Researcher: The target is the HTH luxR-type domain of the response regulator RamR from Streptomyces coelicolor.

Target sequence: LKGAEMPLTTRELGVLTLASQGAPIAEIAARLHLSRGTVRNYMATAVRKVGARNRVDAIRIVQSAG

Starting nanobody, numbered sequentially along the chain: QVQLVESGGGSVQAGGSLRLSCAASGKIFDDYVFGWFRQAPGKEREGVAALVKKNGNTYYADSVKGRFTVSLDNAKNTVYLQMNSLKPEDTALYYCAADDEDYGDYFDDWWYDYWGQGTQVTVSA

The two are predicted to dock like this:
């Protein structure tokens, strides 16, 4: 995504985007056909790639970019 | 695959102490993180304390620093929250939670996959 040190994959962006809309892990997992553990790993990677301090910060960055 | 059962809640006068216990059963690995959360009536749930099993590191919300201590008994797989100098503001339903990897965001309940049913703490003025 724009401004990231490393490009987000489609899955990473999908997880981050759904979380930015208020979706809990279980809903994201169901919608993307992923395990809850996989969703958590994608979120952690997305947080790191966008240079955020934590999940809430990553969501704020995505929301302000878009 | 992990069950958490809290105990030790109750009523106490301001200035008193309580120790909460969280017995964990199931497959517990070294990368687990344990968190204590609380929810007062009409408020959002908030993180209070956390402990990383692998290295024993502990973390505290500013509102409880110096008063609360989290610890782990590895032999019993039991996490404790020692609460001293209790205030009426500490009145809440207290939850134990577990995260099966250290994501570094200890007070964000979004990450925690395993939750107890909660134990009530009531602090009278």
């Amino acid at each position: 995504l724009k401004g990231a040190e490393m490009p987000l994959t489609t899955r990473e962006l999908g997880v981050l985007t759904l979380a930015s809309q208020g979706a809990p892990i279980a809903e994201i997992a169901a919608r993307l056909h992923l395990s809850r553990g996989t969703v958590r790993n994608y979120m952690a990677t997305a947080v790191r790639k966008v240079g955020a301090r934590n999940r809430v910060d990553a969501i704020r960055i995505v929301q302000s970019a878009g | 695959q992990v069950q958490l059962v809290e105990s030790g809640g109750g009523s106490v006068q301001a200035g008193g102490s309580l120790r909460l216990s969280c017995a964990a059963s199931g497959k517990i690995f070294d990368d687990y993180v344990f968190g204590w959360f609380r929810q007062a009536p009409g408020k959002e749930r908030e993180g209070v304390a956390a402990l990383v099993k692998k290295n024993g590191n502990t973390y505290y919300a500013d509102s409880v620093k110096g008063r609360f201590t989290v610890s782990l008994d590895n032999a019993k797989n039991t996490v404790y929250l020692q609460m001293n100098s209790l205030k009426p503001e500490d009145t809440a339903l207290y939850y134990c939670a577990a995260d099966d990897e250290d994501y570094g965001d200890y007070f964000d309940d979004w990450w925690y996959d395993y939750w107890g049913q909660g134990t009530q703490v009531t602090v009278s003025a």

Modeller: All structures and effects here are computed predictions, with no experimental confirmation.

Researcher: What happens with E101F and D105N in the binder's CDR3?

Modeller: The pair is predicted to be very harmful. E101 only grazes the target's N41, and D105 its N54 and R55, yet the mutant has no reliable pose. Such faint contacts hardly explain that, though removing negative charge near an arginine-rich surface may matter.

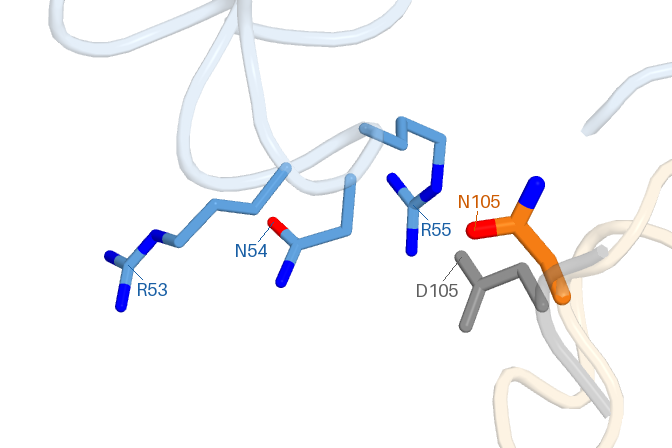
D105N beside target R53, N54 and R55, with the old side chain gray, the new one orange and target residues blue. These views use one predicted model apiece and draw its polar contacts as dashes; only those that persist from model to model count as bonds in the text.

Researcher: And D99G with D100E, also in CDR3?

Modeller: Together they are predicted to be harmful. Both aspartates form salt bridges with target R40, whereas G99 merely brushes it and E100 makes a backbone hydrogen bond. Binder Y103 also loses its contacts with target R40 and N41, and binder D113 its salt bridge to target R36, suggesting that the loop shifts.

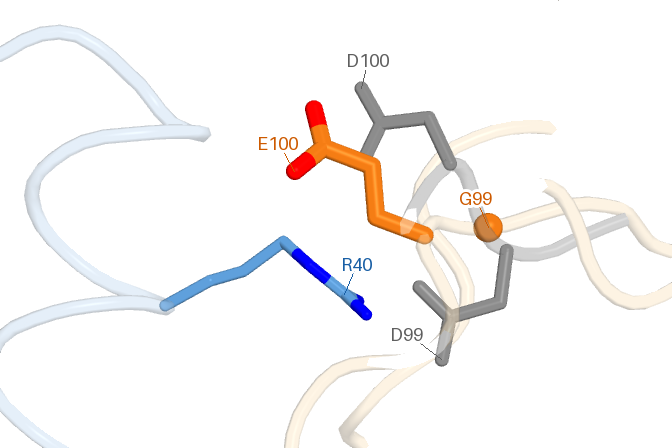
D99G and D100E near target R40.

Researcher: What about D100G alone?

Modeller: That is predicted to be harmless, leaving the incumbent, still the starting design, in place. Glycine gives up the salt bridge to target R40 and makes no lasting contact, so that bridge looks dispensable.

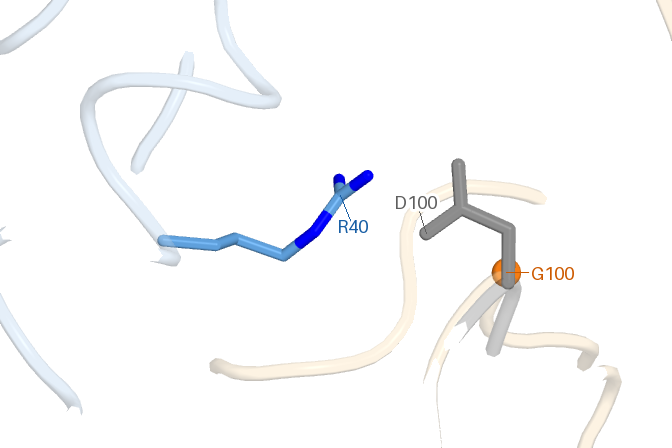
D100G near target R40.

Researcher: How does W110M in CDR3 fare?

Modeller: It is predicted to be severely harmful. The tryptophan rests against target I25, V39, M43 and R55, a largely hydrophobic patch. With methionine, the binder cannot be placed reliably. A flexible chain may be a poor replacement for a flat ring, even though both are hydrophobic.

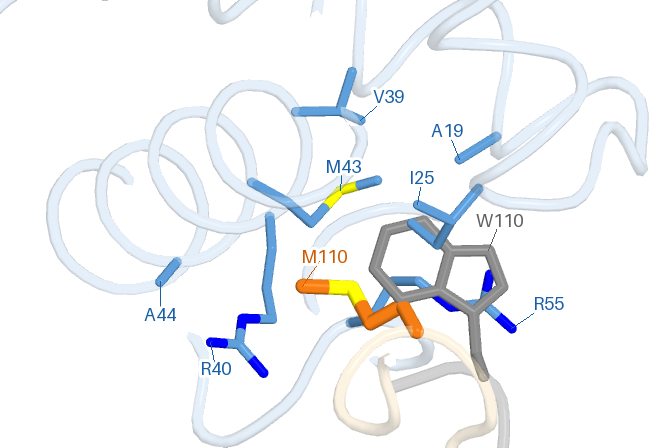
W110M among target A19, I25, V39, R40, M43, A44 and R55.

Researcher: Suppose Y103E is combined with W110L.

Modeller: This mutant is predicted to be very harmful too. Binder Y103, in CDR3, lies against target R40 and A44 and hydrogen-bonds to N41, while W110 covers the hydrophobic patch. No dependable pose emerges without the two rings, and their effects cannot be separated here.

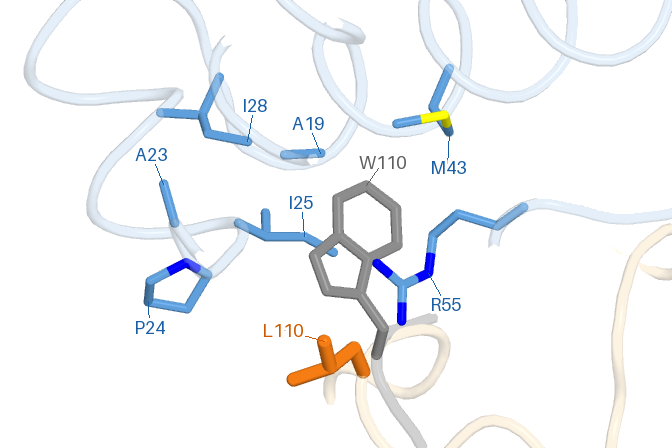
W110L laid onto the earlier design's pose, near target I25, I28, M43 and R55.

Researcher: What do V52I in CDR2 and Y103I do?

Modeller: They are predicted to be strongly harmful as a pair, and the pose becomes uncertain. Binder V52 has no steady contact with the target, so I suspect position 103, where isoleucine lacks both tyrosine's ring and its hydroxyl. An indirect effect of V52I remains possible.

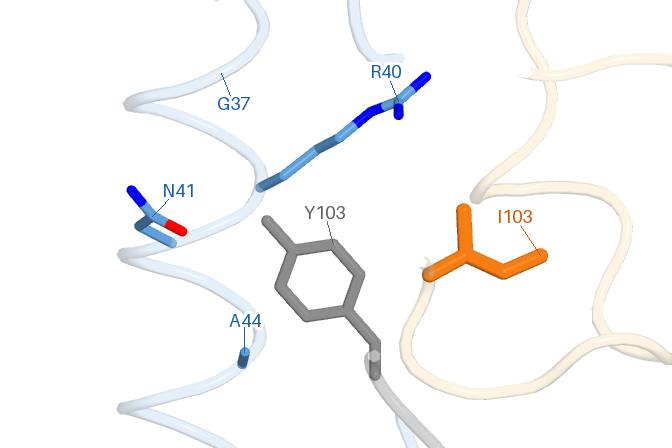
Y103I beside target G37, R40, N41 and A44.

Researcher: How about D105E and Y114I, both in CDR3?

Modeller: These are predicted to be helpful, and the mutant becomes the incumbent. Where D105 only skims target N54 and R55, E105 nestles against both and hydrogen-bonds to the R55 backbone. Glutamate's extra methylene plausibly adds reach while keeping the charge. Neither residue at binder position 114 makes steady contact, but its substitution could still contribute.

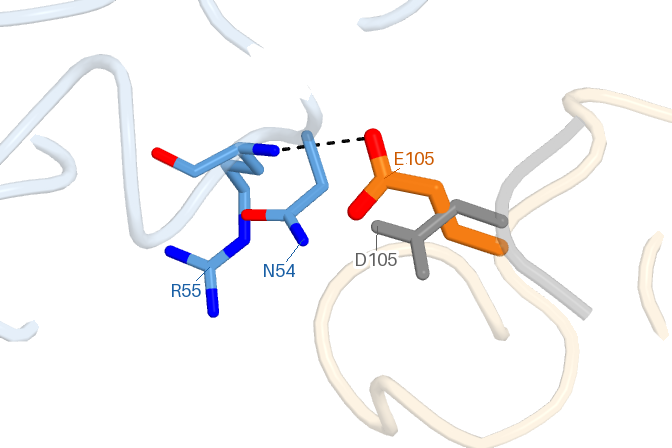
D105E beside target N54 and R55.

Researcher: With those carried forward, what does W111E in CDR3 do?

Modeller: The substitution is predicted to be very harmful. W111 spreads across target R40, M43, A44 and R55, and glutamate leaves no credible pose. An acid might seem suited to those arginines, but the site probably needs a broad ring that also covers the nonpolar residues.

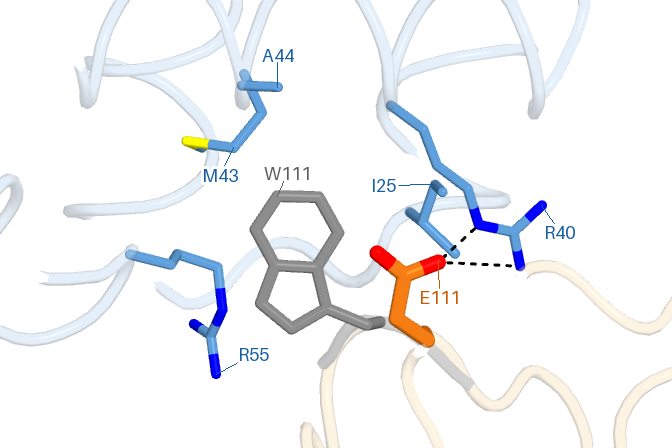
W111E among target I25, R40, M43, A44 and R55.

Researcher: And Y103I together with W111D?

Modeller: Again the change is predicted to be severely harmful, with no trustworthy pose. It removes the binder rings that both lie against target R40 and A44. That fits the result for glutamate at 111, though it isolates neither substitution.

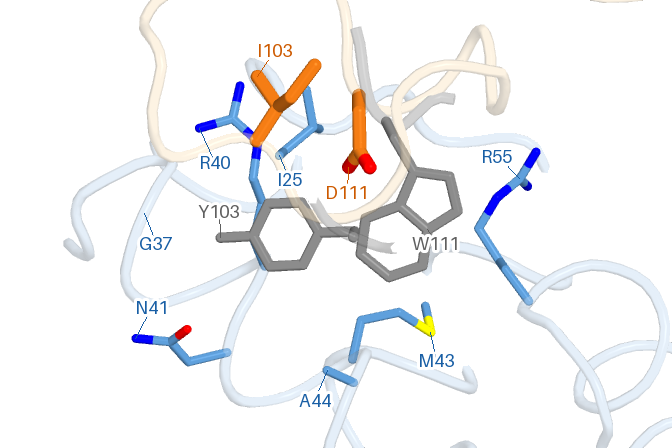
Y103I and W111D near target R40, N41, M43, A44 and R55.

Researcher: What is the effect of D108S in CDR3?

Modeller: It is predicted to be highly harmful. D108 forms a salt bridge with target R55, and with serine the binder has no settled position. A hydroxyl can hydrogen-bond but carries no charge, so this ion pair appears to matter much more than the one at binder position 100.

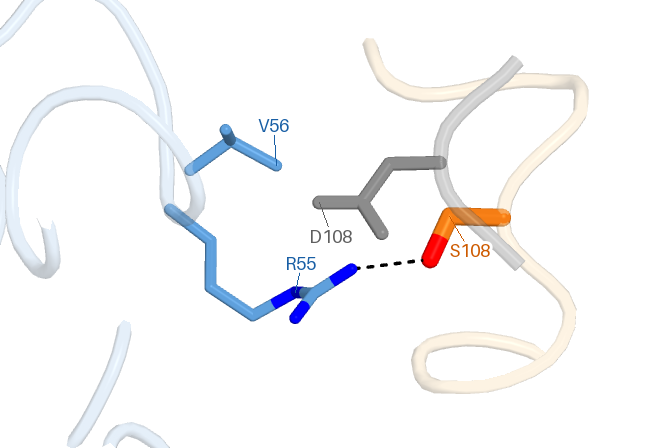
D108S beside target R55 and V56.

Researcher: What if Y103Q comes with E105Y?

Modeller: The combination is predicted to be very harmful. Q103 keeps the hydrogen bond to target N41 but loses the packing against R40 and A44. Y105 still touches target N54 but loses R55, including the backbone hydrogen bond. Either loss could be responsible, and keeping the bond to N41 is not enough here.

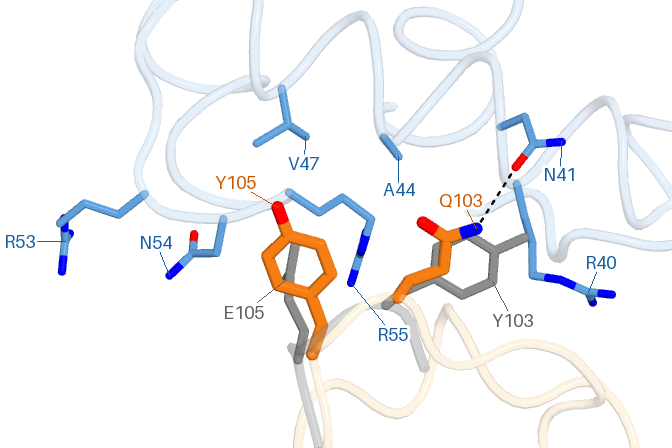
Y103Q and E105Y near target R40, N41, A44, N54 and R55.

Researcher: How do D100K and D108N compare with the incumbent?

Modeller: They are predicted to be strongly harmful, leaving no reliable pose. The aspartates pair with target R40 and R55, respectively. Neutralizing 108 may suffice, given the serine result, but lysine at 100 could also repel R40 in a way glycine cannot.

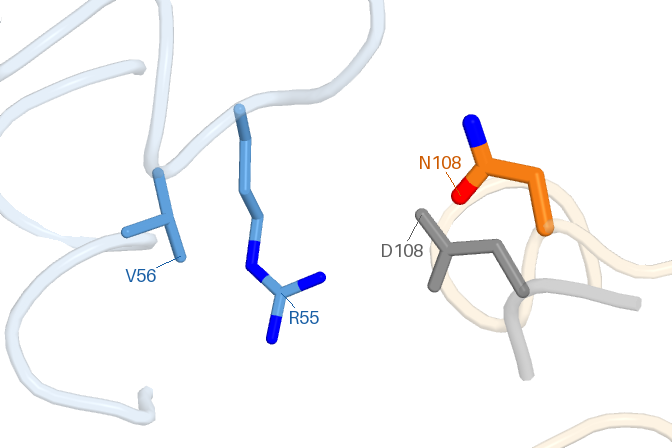
D108N beside target R55 and V56.

Researcher: And D113T, further along CDR3?

Modeller: That one is predicted to be harmful, though more moderately. D113 lies against target R36 and forms a salt bridge with it. Threonine contacts both R36 and I25 on the target, and binder E101 now leans on target R40, but the extra packing apparently fails to replace the charge pair.

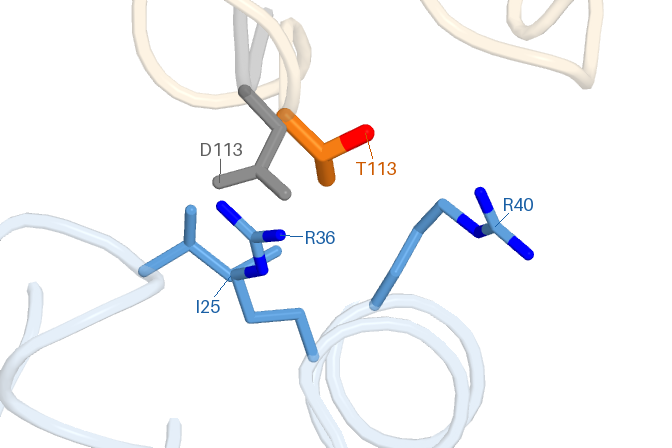
D113T near target I25, R36 and R40.

Researcher: What does W110F do?

Modeller: It is predicted to be very helpful, making this mutant the incumbent. In the preceding design, W110 contacts target A19, I25, I28, V39, M43 and R55 and hydrogen-bonds to the A23 backbone. F110 keeps I25, M43 and R55, and adds packing and a backbone hydrogen bond to R40.

Target R40 also changes partners. It loses its salt bridges to binder D99 and D100, but gains a backbone hydrogen bond from Y112 and packing from D113. The smaller ring may let the loop settle more snugly while keeping an aromatic face on the patch.

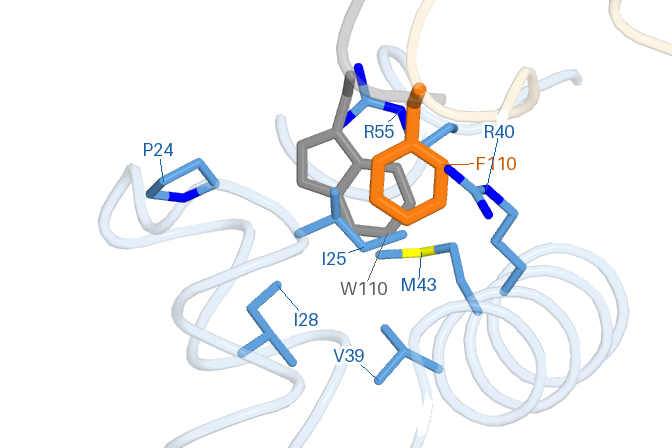
W110F among target P24, I25, I28, V39, R40, M43 and R55.

Researcher: From there, what about F110Q?

Modeller: Glutamine is predicted to be severely harmful. The phenylalanine sits against target I25, R40, M43 and R55, and no convincing pose survives its replacement. A flexible polar side chain presumably suits this patch poorly. Taken with the methionine result, that points to a need for an aromatic ring.

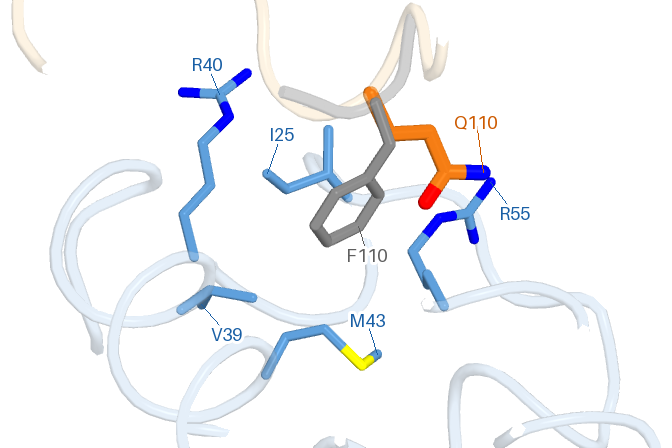
F110Q laid onto the earlier design's pose, near target I25, V39, R40, M43 and R55.

Researcher: And Y103L on its own?

Modeller: This substitution is predicted to be very harmful, with the binder's placement left uncertain. Leucine offers neither the flat face that tyrosine lays against target R40 and A44 nor a group that can hydrogen-bond to N41. Tyrosine's importance is now isolated, although the contributions of its ring and hydroxyl are not.

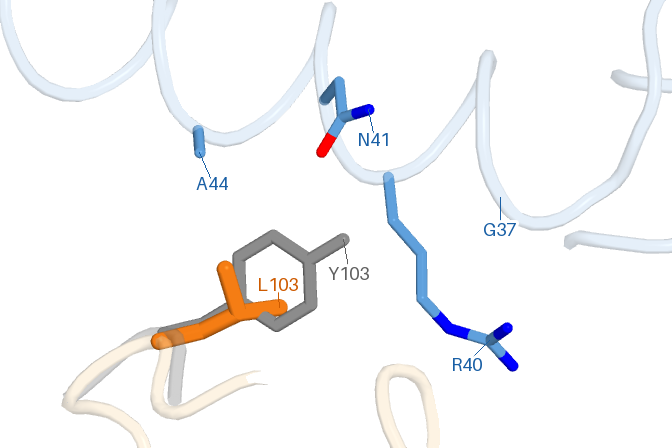
Y103L laid onto the earlier design's pose, near target G37, R40, N41 and A44.

Researcher: Which design comes out best overall?

Modeller: The one carrying D105E, W110F and Y114I. It is predicted to be far better than the start, with a confidently modelled interface.

Its sequence is: QVQLVESGGGSVQAGGSLRLSCAASGKIFDDYVFGWFRQAPGKEREGVAALVKKNGNTYYADSVKGRFTVSLDNAKNTVYLQMNSLKPEDTALYYCAADDEDYGEYFDDFWYDIWGQGTQVTVSA

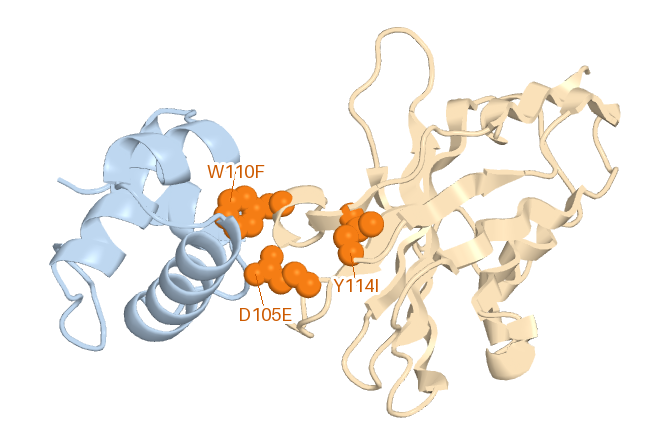
The final complex, with the target pale blue, the binder pale orange and side chains that differ from the start shown as orange spheres.

Researcher: So what does this target want from a binder?

Modeller: The predictions favor a CDR3 that lays aromatic rings on the target's helical surface and sets acids beside its arginines. Binder F110, preferred over tryptophan, covers target I25 and M43, while binder W111 spans target R40, M43, A44 and R55. Binder Y103 lies against target R40 and A44 and hydrogen-bonds to N41.

Among the binder's acids, D108 pairs with target R55, and D113 with target R36 and R40. Binder E105 reaches the backbone of target R55, though its benefit is seen only alongside Y114I. The salt bridges from binder D99 and D100 are absent from the best design, so not every charge pair is needed. The predictions argue against nonaromatic side chains at binder positions 103, 110 and 111, and against removing the negative charge at 108 or 113.